# A nanobody against a FecR N-terminal domain protein

The starting design was a 120-residue nanobody set against a largely helical surface of its target, a FecR N-terminal domain-containing protein from Nitrosomonadaceae. Every structure and effect here came from a computed model of the interface, not from measurement.

Target sequence: MNLSMVAAKYQLLRESTTNEDLVWNAAVEWVMREHEILTPDELIELTAWLKADPAHLAAYDEASYLWKLTGIAMQKTDY

Starting nanobody: DVQLVESGGGLVQPGGSLRLSCAASGDNFTIYIMGWYRQAPGKQRELVATIYLGGNTNYADSVKGRFTISRDNAKNTVYLQMNSLRPEDTAVYYCNALIVDSSGNAGDYWGQGTLVTVSS

Structure prediction before any mutation:
Amino acid sequence: MNLSMVAAKYQLLRESTTNEDLVWNAAVEWVMREHEILTPDELIELTAWLKADPAHLAAYDEASYLWKLTGIAMQKTDY
Amino acid sequence: DVQLVESGGGLVQPGGSLRLSCAASGDNFTIYIMGWYRQAPGKQRELVATIYLGGNTNYADSVKGRFTISRDNAKNTVYLQMNSLRPEDTAVYYCNALIVDSSGNAGDYWGQGTLVTVSS
């Protein structure tokens, strides 16, 4: 994971302790790890987590979309 | 409900190529995660390739550089392009998908498998 991706991860993570923020942070972590390599056991864990709660699906969907947009935006910036 | 149907298996010589397809039948759903697995006689089923909702892909070390997973969302179809096939790639190939319907319900689905034989 390069330094730009690490910085983007920390900008997406929330510092709150609410359940909604914890679910959001978990979704961001999963999407970042997909960019690396998930082991077969981690894929089983992700699938179970997504099936456990519609809120997990919603957060994962949004995190996947925003991560894709963040990657495009970072490629366009020269600062 | 949703059915996964694999196709594209067959008999091929070492060094050959095949393209497997996994089509999801039905309406009003999204494939969130799809994986190709394979199982050779007498062996455990192993994960071969995964494609995620955002487009990231993962591969088993044994197939990296030879296999490519891709998806066509308009056709609800996921593909596995298999190049430089070896006899050890002989197996029944299964697709598996986490599919979310229009009501937001997630389900885990398996196809029935397609046989790939790489004959030396």
């Amino acid at each position: 994971m390069n330094l730009s991706m690490v910085a983007a991860k920390y900008q997406l993570l929330r510092e709150s302790t609410t359940n909604e923020d914890l679910v959001w942070n978990a979704a961001v972590e999963w999407v970042m790890r997909e960019h690396e390599i998930l082991t077969p056991d981690e894929l089983i864990e992700l699938t179970a987590w997504l099936k456990a709660d519609p809120a997990h699906l919603a957060a994962y969907d949004e995190a996947s979309y925003l991560w894709k947009l963040t990657g495009i935006a970072m490629q366009k910036t020269d600062y | 409900d949703v059915q996964l149907v694999e196709s594209g298996g067959g008999l091929v010589q070492p060094g050959g190529s095949l393209r497997l397809s996994c089509a999801a039948s039905g309406d009003n759903f999204t494939i969130y995660i799809m994986g190709w697995y394979r199982q050779a006689p007498g062996k455990q089923r192993e994960l071969v390739a995964t494609i995620y909702l955002g487009g990231n892909t993962n591969y088993a070390d044994s197939v990296k550089g030879r296999f490519t997973i891709s998806r066509d969302n308009a056709k609800n179809t996921v593909y596995l392009q298999m190049n430089s096939l070896r006899p050890e790639d002989t197996a029944v190939y299964y697709c598996n998908a986490l599919i979310v319907d229009s009501s937001g319900n997630a389900g885990d689905y398996w196809g029935q498998g397609t046989l790939v034989t790489v004959s030396s």

Numbering is sequential along each chain and follows no antibody scheme. In CDR1, Y32 lay against target L57, Y60 and D61 and hydrogen-bonded to D61, while I33 met target L43 and L46. Framework L47 covered target P40 and L43.

CDR2 spread widely, with T50 on target L43, Y52 on target E34, L38 and L46, and L53 on target Y60 and D61. Its N56 touched target E34 and H35, and N58 rested on target I37 while hydrogen-bonding to the backbone of E34 and L38. From CDR3, L98, V100 and A106 together covered target L50, K51 and L57.

## The helix bearing target Y60 and D61

Bearing L to P at position 53, the binder was predicted to bind far less strongly than the starting design, the initial baseline. The leucine had lain against target Y60 and D61, and the variant could not be placed with confidence. Proline shortens the side chain and restricts the backbone, either of which could have unsettled CDR2.

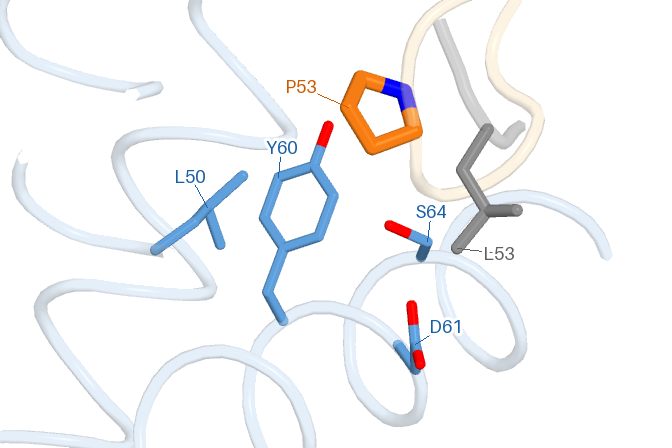
L to P at position 53, with the old side chain gray, the new one orange, and target L50, Y60, D61 and S64 blue. Dashes in these pictures mark polar contacts in a single prediction; some don't hold up in repeat predictions, and the text doesn't count them.

L to Y at position 53 with L to T at position 98 was a large predicted impairment. The leucines had covered separate patches, target Y60 and D61 for the first and L50 and K51 for the second, and no reliable pose remained. Extra bulk at 53 or lost hydrophobic surface at 98 could have been responsible.

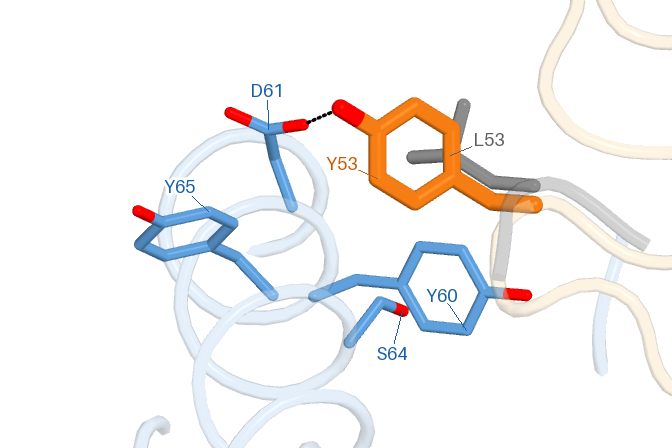
L to Y at position 53, beside target Y60, D61, S64 and Y65.

With Y to V at position 32, the binder ranked below the baseline in predicted binding. Valine still reached target L57 and Y60 but gave up both packing and hydrogen bonding with D61, and binder N56 lost its packing against target E34. A short nonpolar side chain apparently did only part of the tyrosine's job.

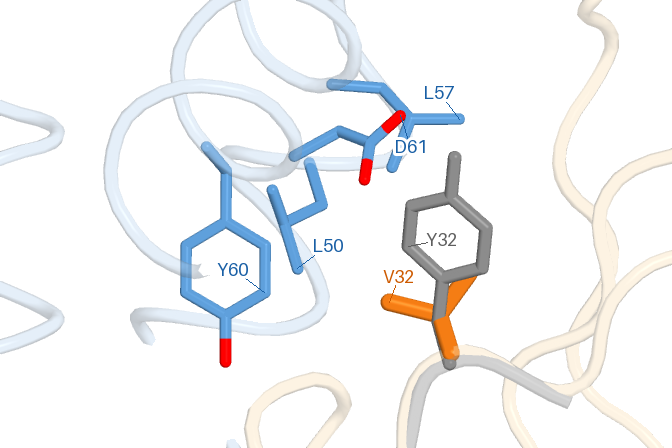
Y to V at position 32, with target L50, L57, Y60 and D61.

## The CDR2 turn and CDR3

With G to D at position 54, predicted binding went down sharply. The glycine had only grazed target S64 and K68, and despite that nearby lysine, the aspartate variant had no dependable pose. The turn may need glycine's small size or backbone freedom.

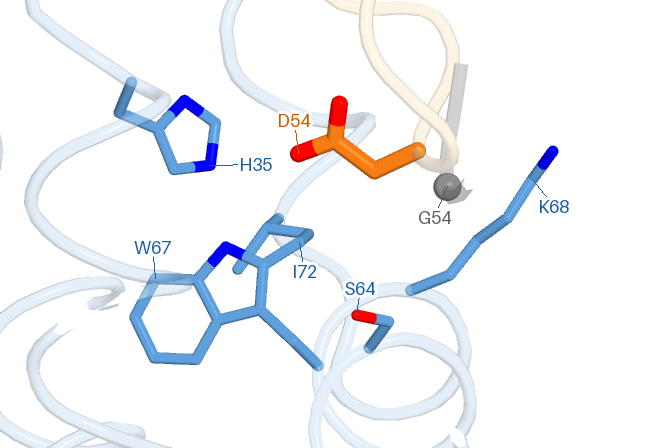
G to D at position 54, near target H35, S64, W67 and K68.

Pairing G to V at position 54 with N to R at position 56 made the modelled binding far worse. Branched valine replaced the glycine near target S64 and K68, and a long cation replaced the amide against target E34 and H35. The resulting complex was too uncertain to read, so crowding is only a guess, and neither edit can be singled out.

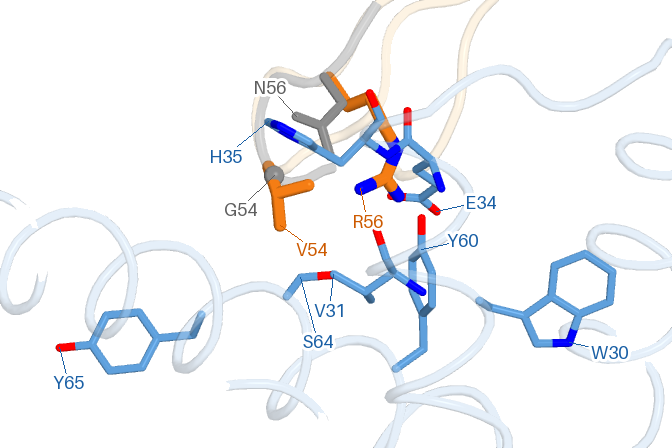
G to V at position 54 and N to R at position 56, laid onto the earlier design's pose near target E34, H35, Y60 and S64.

Carrying G to D at position 55 and A to P at position 106, the binder was predicted to bind more strongly, and this variant became the baseline. G55 had made no lasting contact, whereas D55 formed a salt bridge with target K68. P106 kept the alanine's contacts with target K51 and L57, perhaps while stiffening CDR3, and binder N56 went from packing against target E34 to hydrogen-bonding with it. The charge pair was an attractive explanation, but this variant alone could not divide the credit.

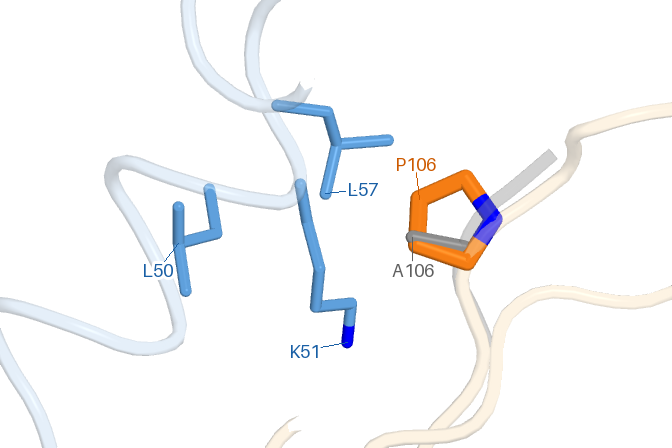
A to P at position 106, with target L50, K51 and L57.

## CDR1 and its CDR2 neighbours

Y to F at position 32 with D to N at position 55 amounted to a severe predicted impairment. The edits removed the hydroxyl from the residue bonded to target D61 and the charge that had paired with target K68. Both nearly preserved shape, yet no convincing pose emerged, suggesting that polar chemistry mattered at one site or both.

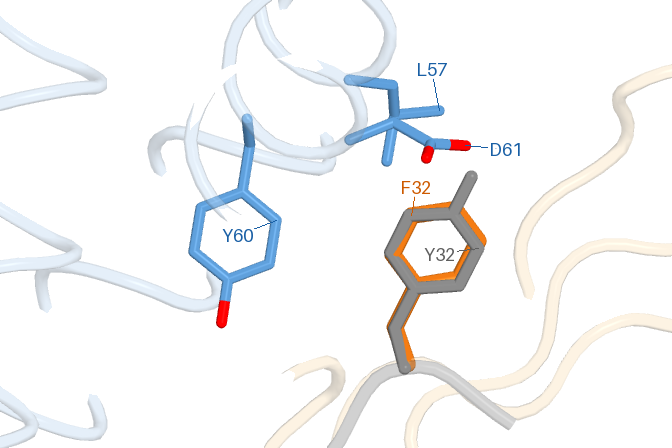
Y to F at position 32, laid onto the earlier design's pose beside target L57, Y60 and D61.

With I to W at position 33 and L to W at position 53, the binder was predicted to rank far below the baseline. I33 had fitted against target L43 and L46, and L53 against target Y60, D61 and S64. The indoles may have been too bulky for one or both sites, though the variant's placement was too doubtful to show this.

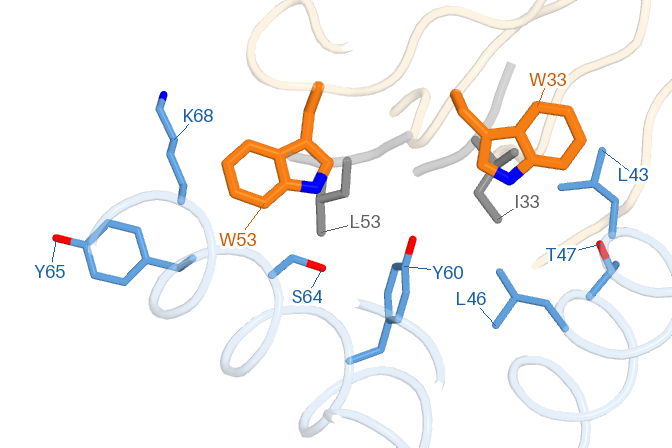
I to W at position 33 and L to W at position 53, with target L43, L46, Y60 and S64.

With M to S at position 34, predicted binding went up, and the edit joined the baseline. Neither methionine nor serine made steady contact with the target, so the contacts do not explain the gain. This position usually points into a nanobody's core, and a smaller residue might have shifted how CDR1 sat.

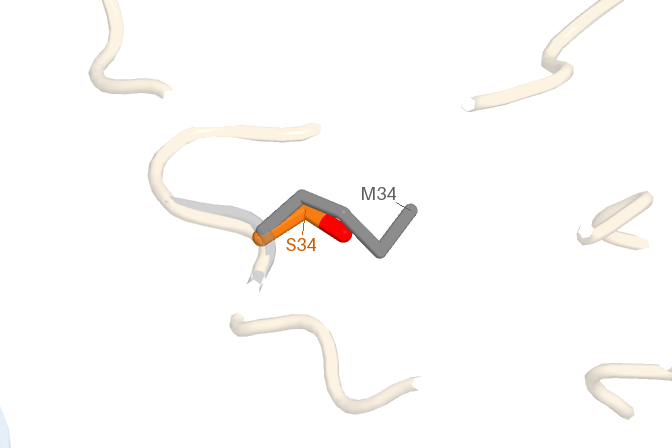
M to S at position 34, with no target residue close enough to be drawn.

## From target E34 and L38 across to K68

Combining Y to I at position 52 with P to V at position 106 made the computed binding far worse. In the baseline, Y52 lay against target E34 and L38, and P106 against target K51, but the variant found no well-defined position. Losing the aromatic ring, the proline's constraint or both could have accounted for that.

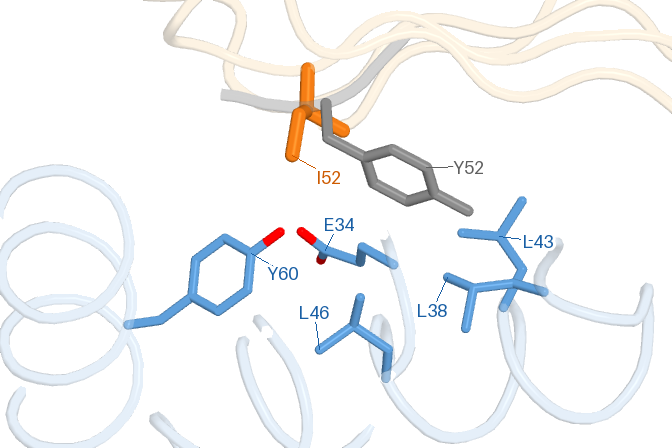
Y to I at position 52, among target E34, L38, L43, L46 and Y60.

Bearing only Y to Q at position 52, the binder was expected to bind much less strongly. No trustworthy arrangement replaced the tyrosine's contacts with target E34 and L38. Glutamine can hydrogen-bond, but it is flexible and lacks the broad face that probably suited the leucine and the glutamate's aliphatic stem.

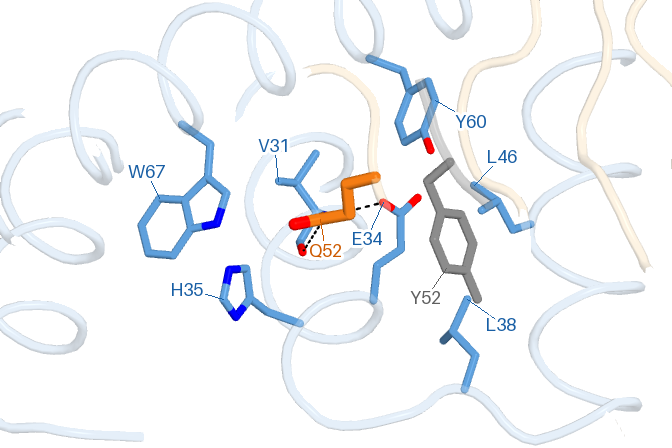
Y to Q at position 52, with target E34, H35, L38 and L46.

D to G at position 55, a reversion, was a predicted impairment. The salt bridge to target K68 disappeared, and the hydrogen bond from binder N56 moved to the backbone of target E34. Because S34 and P106 stayed in the binder, this variant isolated a contribution from the aspartate, most plausibly through its pairing with the lysine.

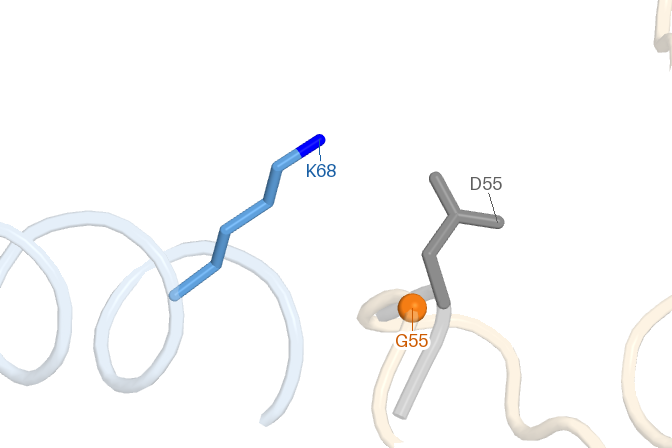
D to G at position 55, beside target K68.

With Y to F at position 32 alone, the binder ranked far below the baseline in predicted binding. The ring still lay against target L57, Y60 and D61, but the hydrogen bond to D61 was gone. Valine had lost that bond too, which points to the tyrosine hydroxyl as an important partner for the carboxylate. The contacts do not explain why phenylalanine cost more, although the two were judged against different baselines.

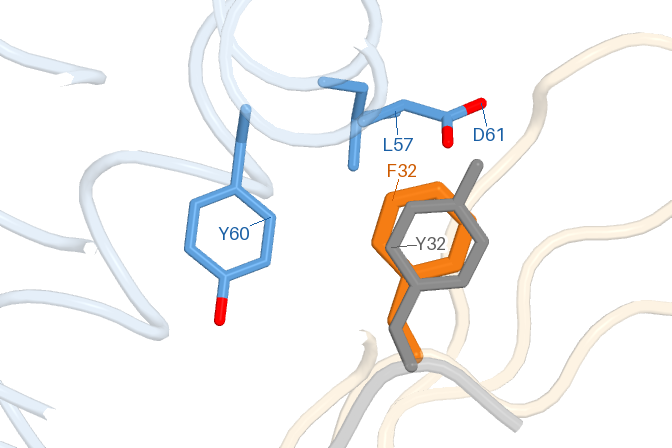
Y to F at position 32, with target L57, Y60 and D61.

With Y to W at position 52 and L to M at position 53, predicted binding fell steeply. The edits kept an aromatic where Y52 had met target E34 and L38, and a hydrophobic chain where L53 had met target Y60, D61 and S64. Even so, the binder could not be reliably placed, suggesting that exact shape mattered at one or both positions.

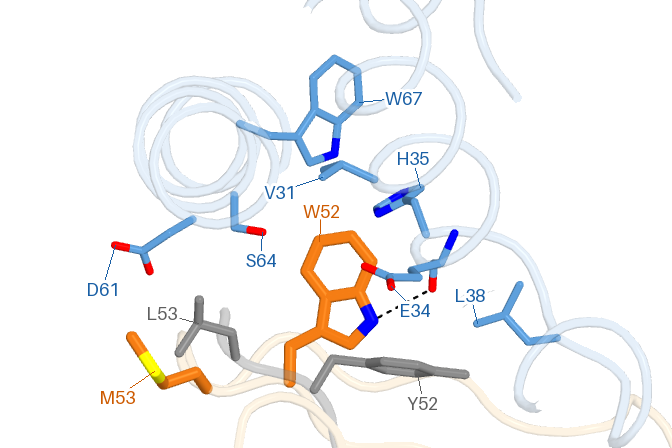
Y to W at position 52 and L to M at position 53, near target E34, H35, L38, D61 and S64.

Y to H at position 52 made the binder far worse in the prediction. Histidine offered a smaller, more polar ring for the site on target E34 and L38, and the pose became uncertain. Taken with the other replacements here, this suggested that the site favored tyrosine's particular size and chemistry over a ring as such.

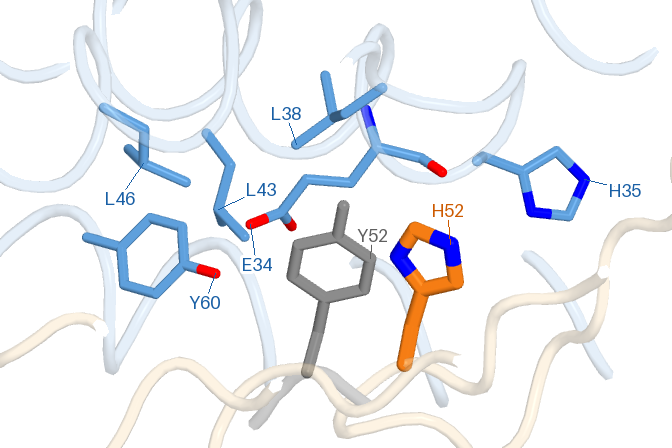
Y to H at position 52, among target E34, H35, L38, L43 and L46.

## The target's L43 to K51 stretch and the preceding loop

Bearing T to I at position 50, the binder was predicted to bind less strongly. Isoleucine touched target L43 as threonine had, but binder L98 lost a contact it made with target T47 in the baseline. The larger, greasier side chain gained no new partner and may have nudged the neighbouring surfaces apart.

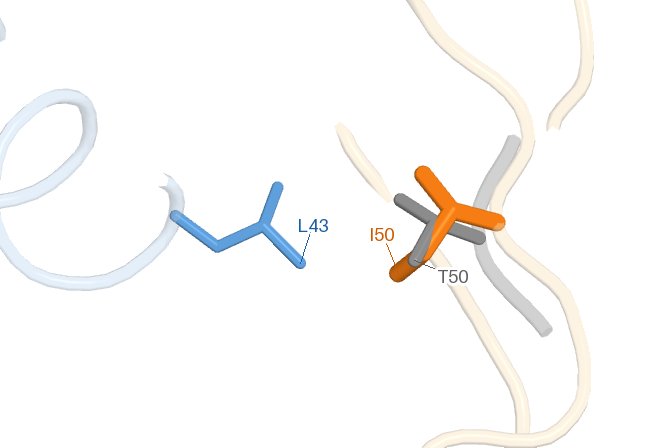
T to I at position 50, beside target L43.

D to S at position 108 came out as a large predicted impairment. This CDR3 aspartate had only brushed target T47 and K51, yet the serine variant had no credible pose. Such light contact does not explain the loss, though longer-range attraction to K51 or support for the loop's shape might.

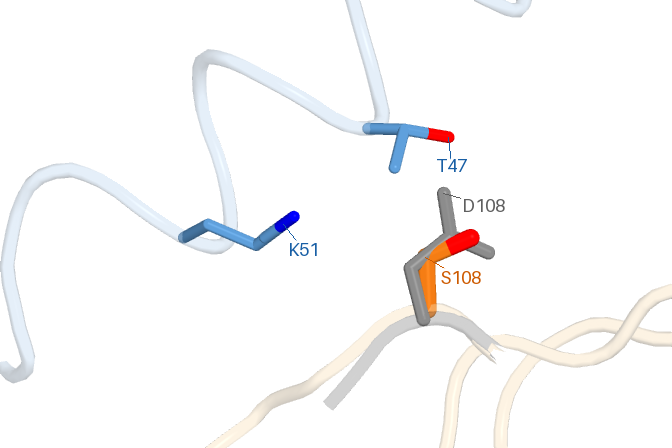
D to S at position 108, laid onto the earlier design's pose near target T47 and K51.

With Y to K at position 52 and N to M at position 58, the binder was expected to rank far below the baseline. Lysine replaced the ring on target E34 and L38, while methionine removed an amide from the residue that had rested on target I37 and bonded to the backbone of E34 and L38. The complex was left poorly defined, and since Y52 edits had been costly alone, the effect of M58 remained unknown.

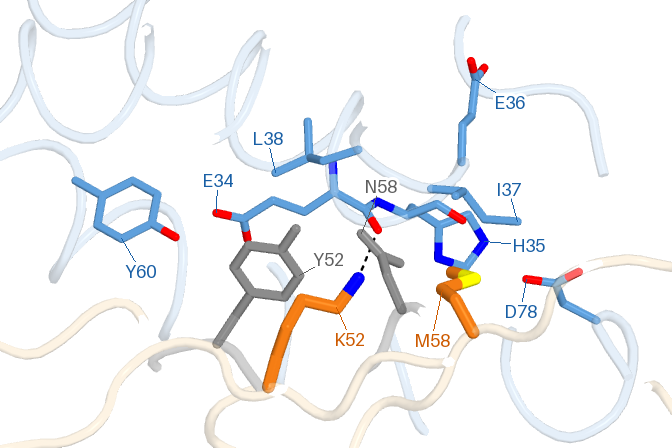
Y to K at position 52 and N to M at position 58, with target E34, H35, E36, I37 and L38.

## The interface as a whole

The best design carried M to S at position 34, G to D at position 55 and A to P at position 106. It ranked far above the start in predicted binding, and its interface was modelled with moderate confidence.

Final nanobody: DVQLVESGGGLVQPGGSLRLSCAASGDNFTIYISGWYRQAPGKQRELVATIYLGDNTNYADSVKGRFTISRDNAKNTVYLQMNSLRPEDTAVYYCNALIVDSSGNPGDYWGQGTLVTVSS

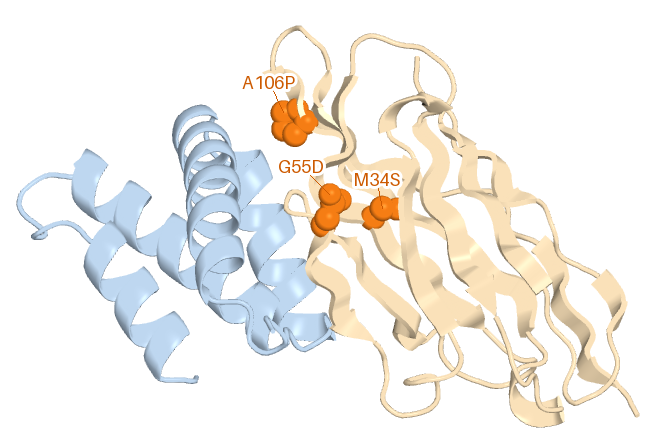
The final complex, with the target pale blue, the binder pale orange and the side chains that differ from the start as orange spheres.

The predictions favored a binder with tyrosine at 32, hydrogen-bonded to target D61, tyrosine at 52 against target E34 and L38, and aspartate at 55 opposite target K68. Single edits also supported leucine at 53, glycine at 54 and threonine at 50, along with serine at 34 and aspartate at 108, whose roles the contacts left unexplained. N58 along the target's backbone and the nonpolar I33, L47, L98, V100 and P106 completed the interface, though none was tested alone.

The changes to avoid were stripping the hydroxyl from 32, removing the acids at 55 or 108, adding bulk at 50, and reshaping positions 52 to 54, where every variant tried was predicted to bind far worse. On this target, the predictions favored leaving that stretch of CDR2 intact and placing a complementary charge beside it.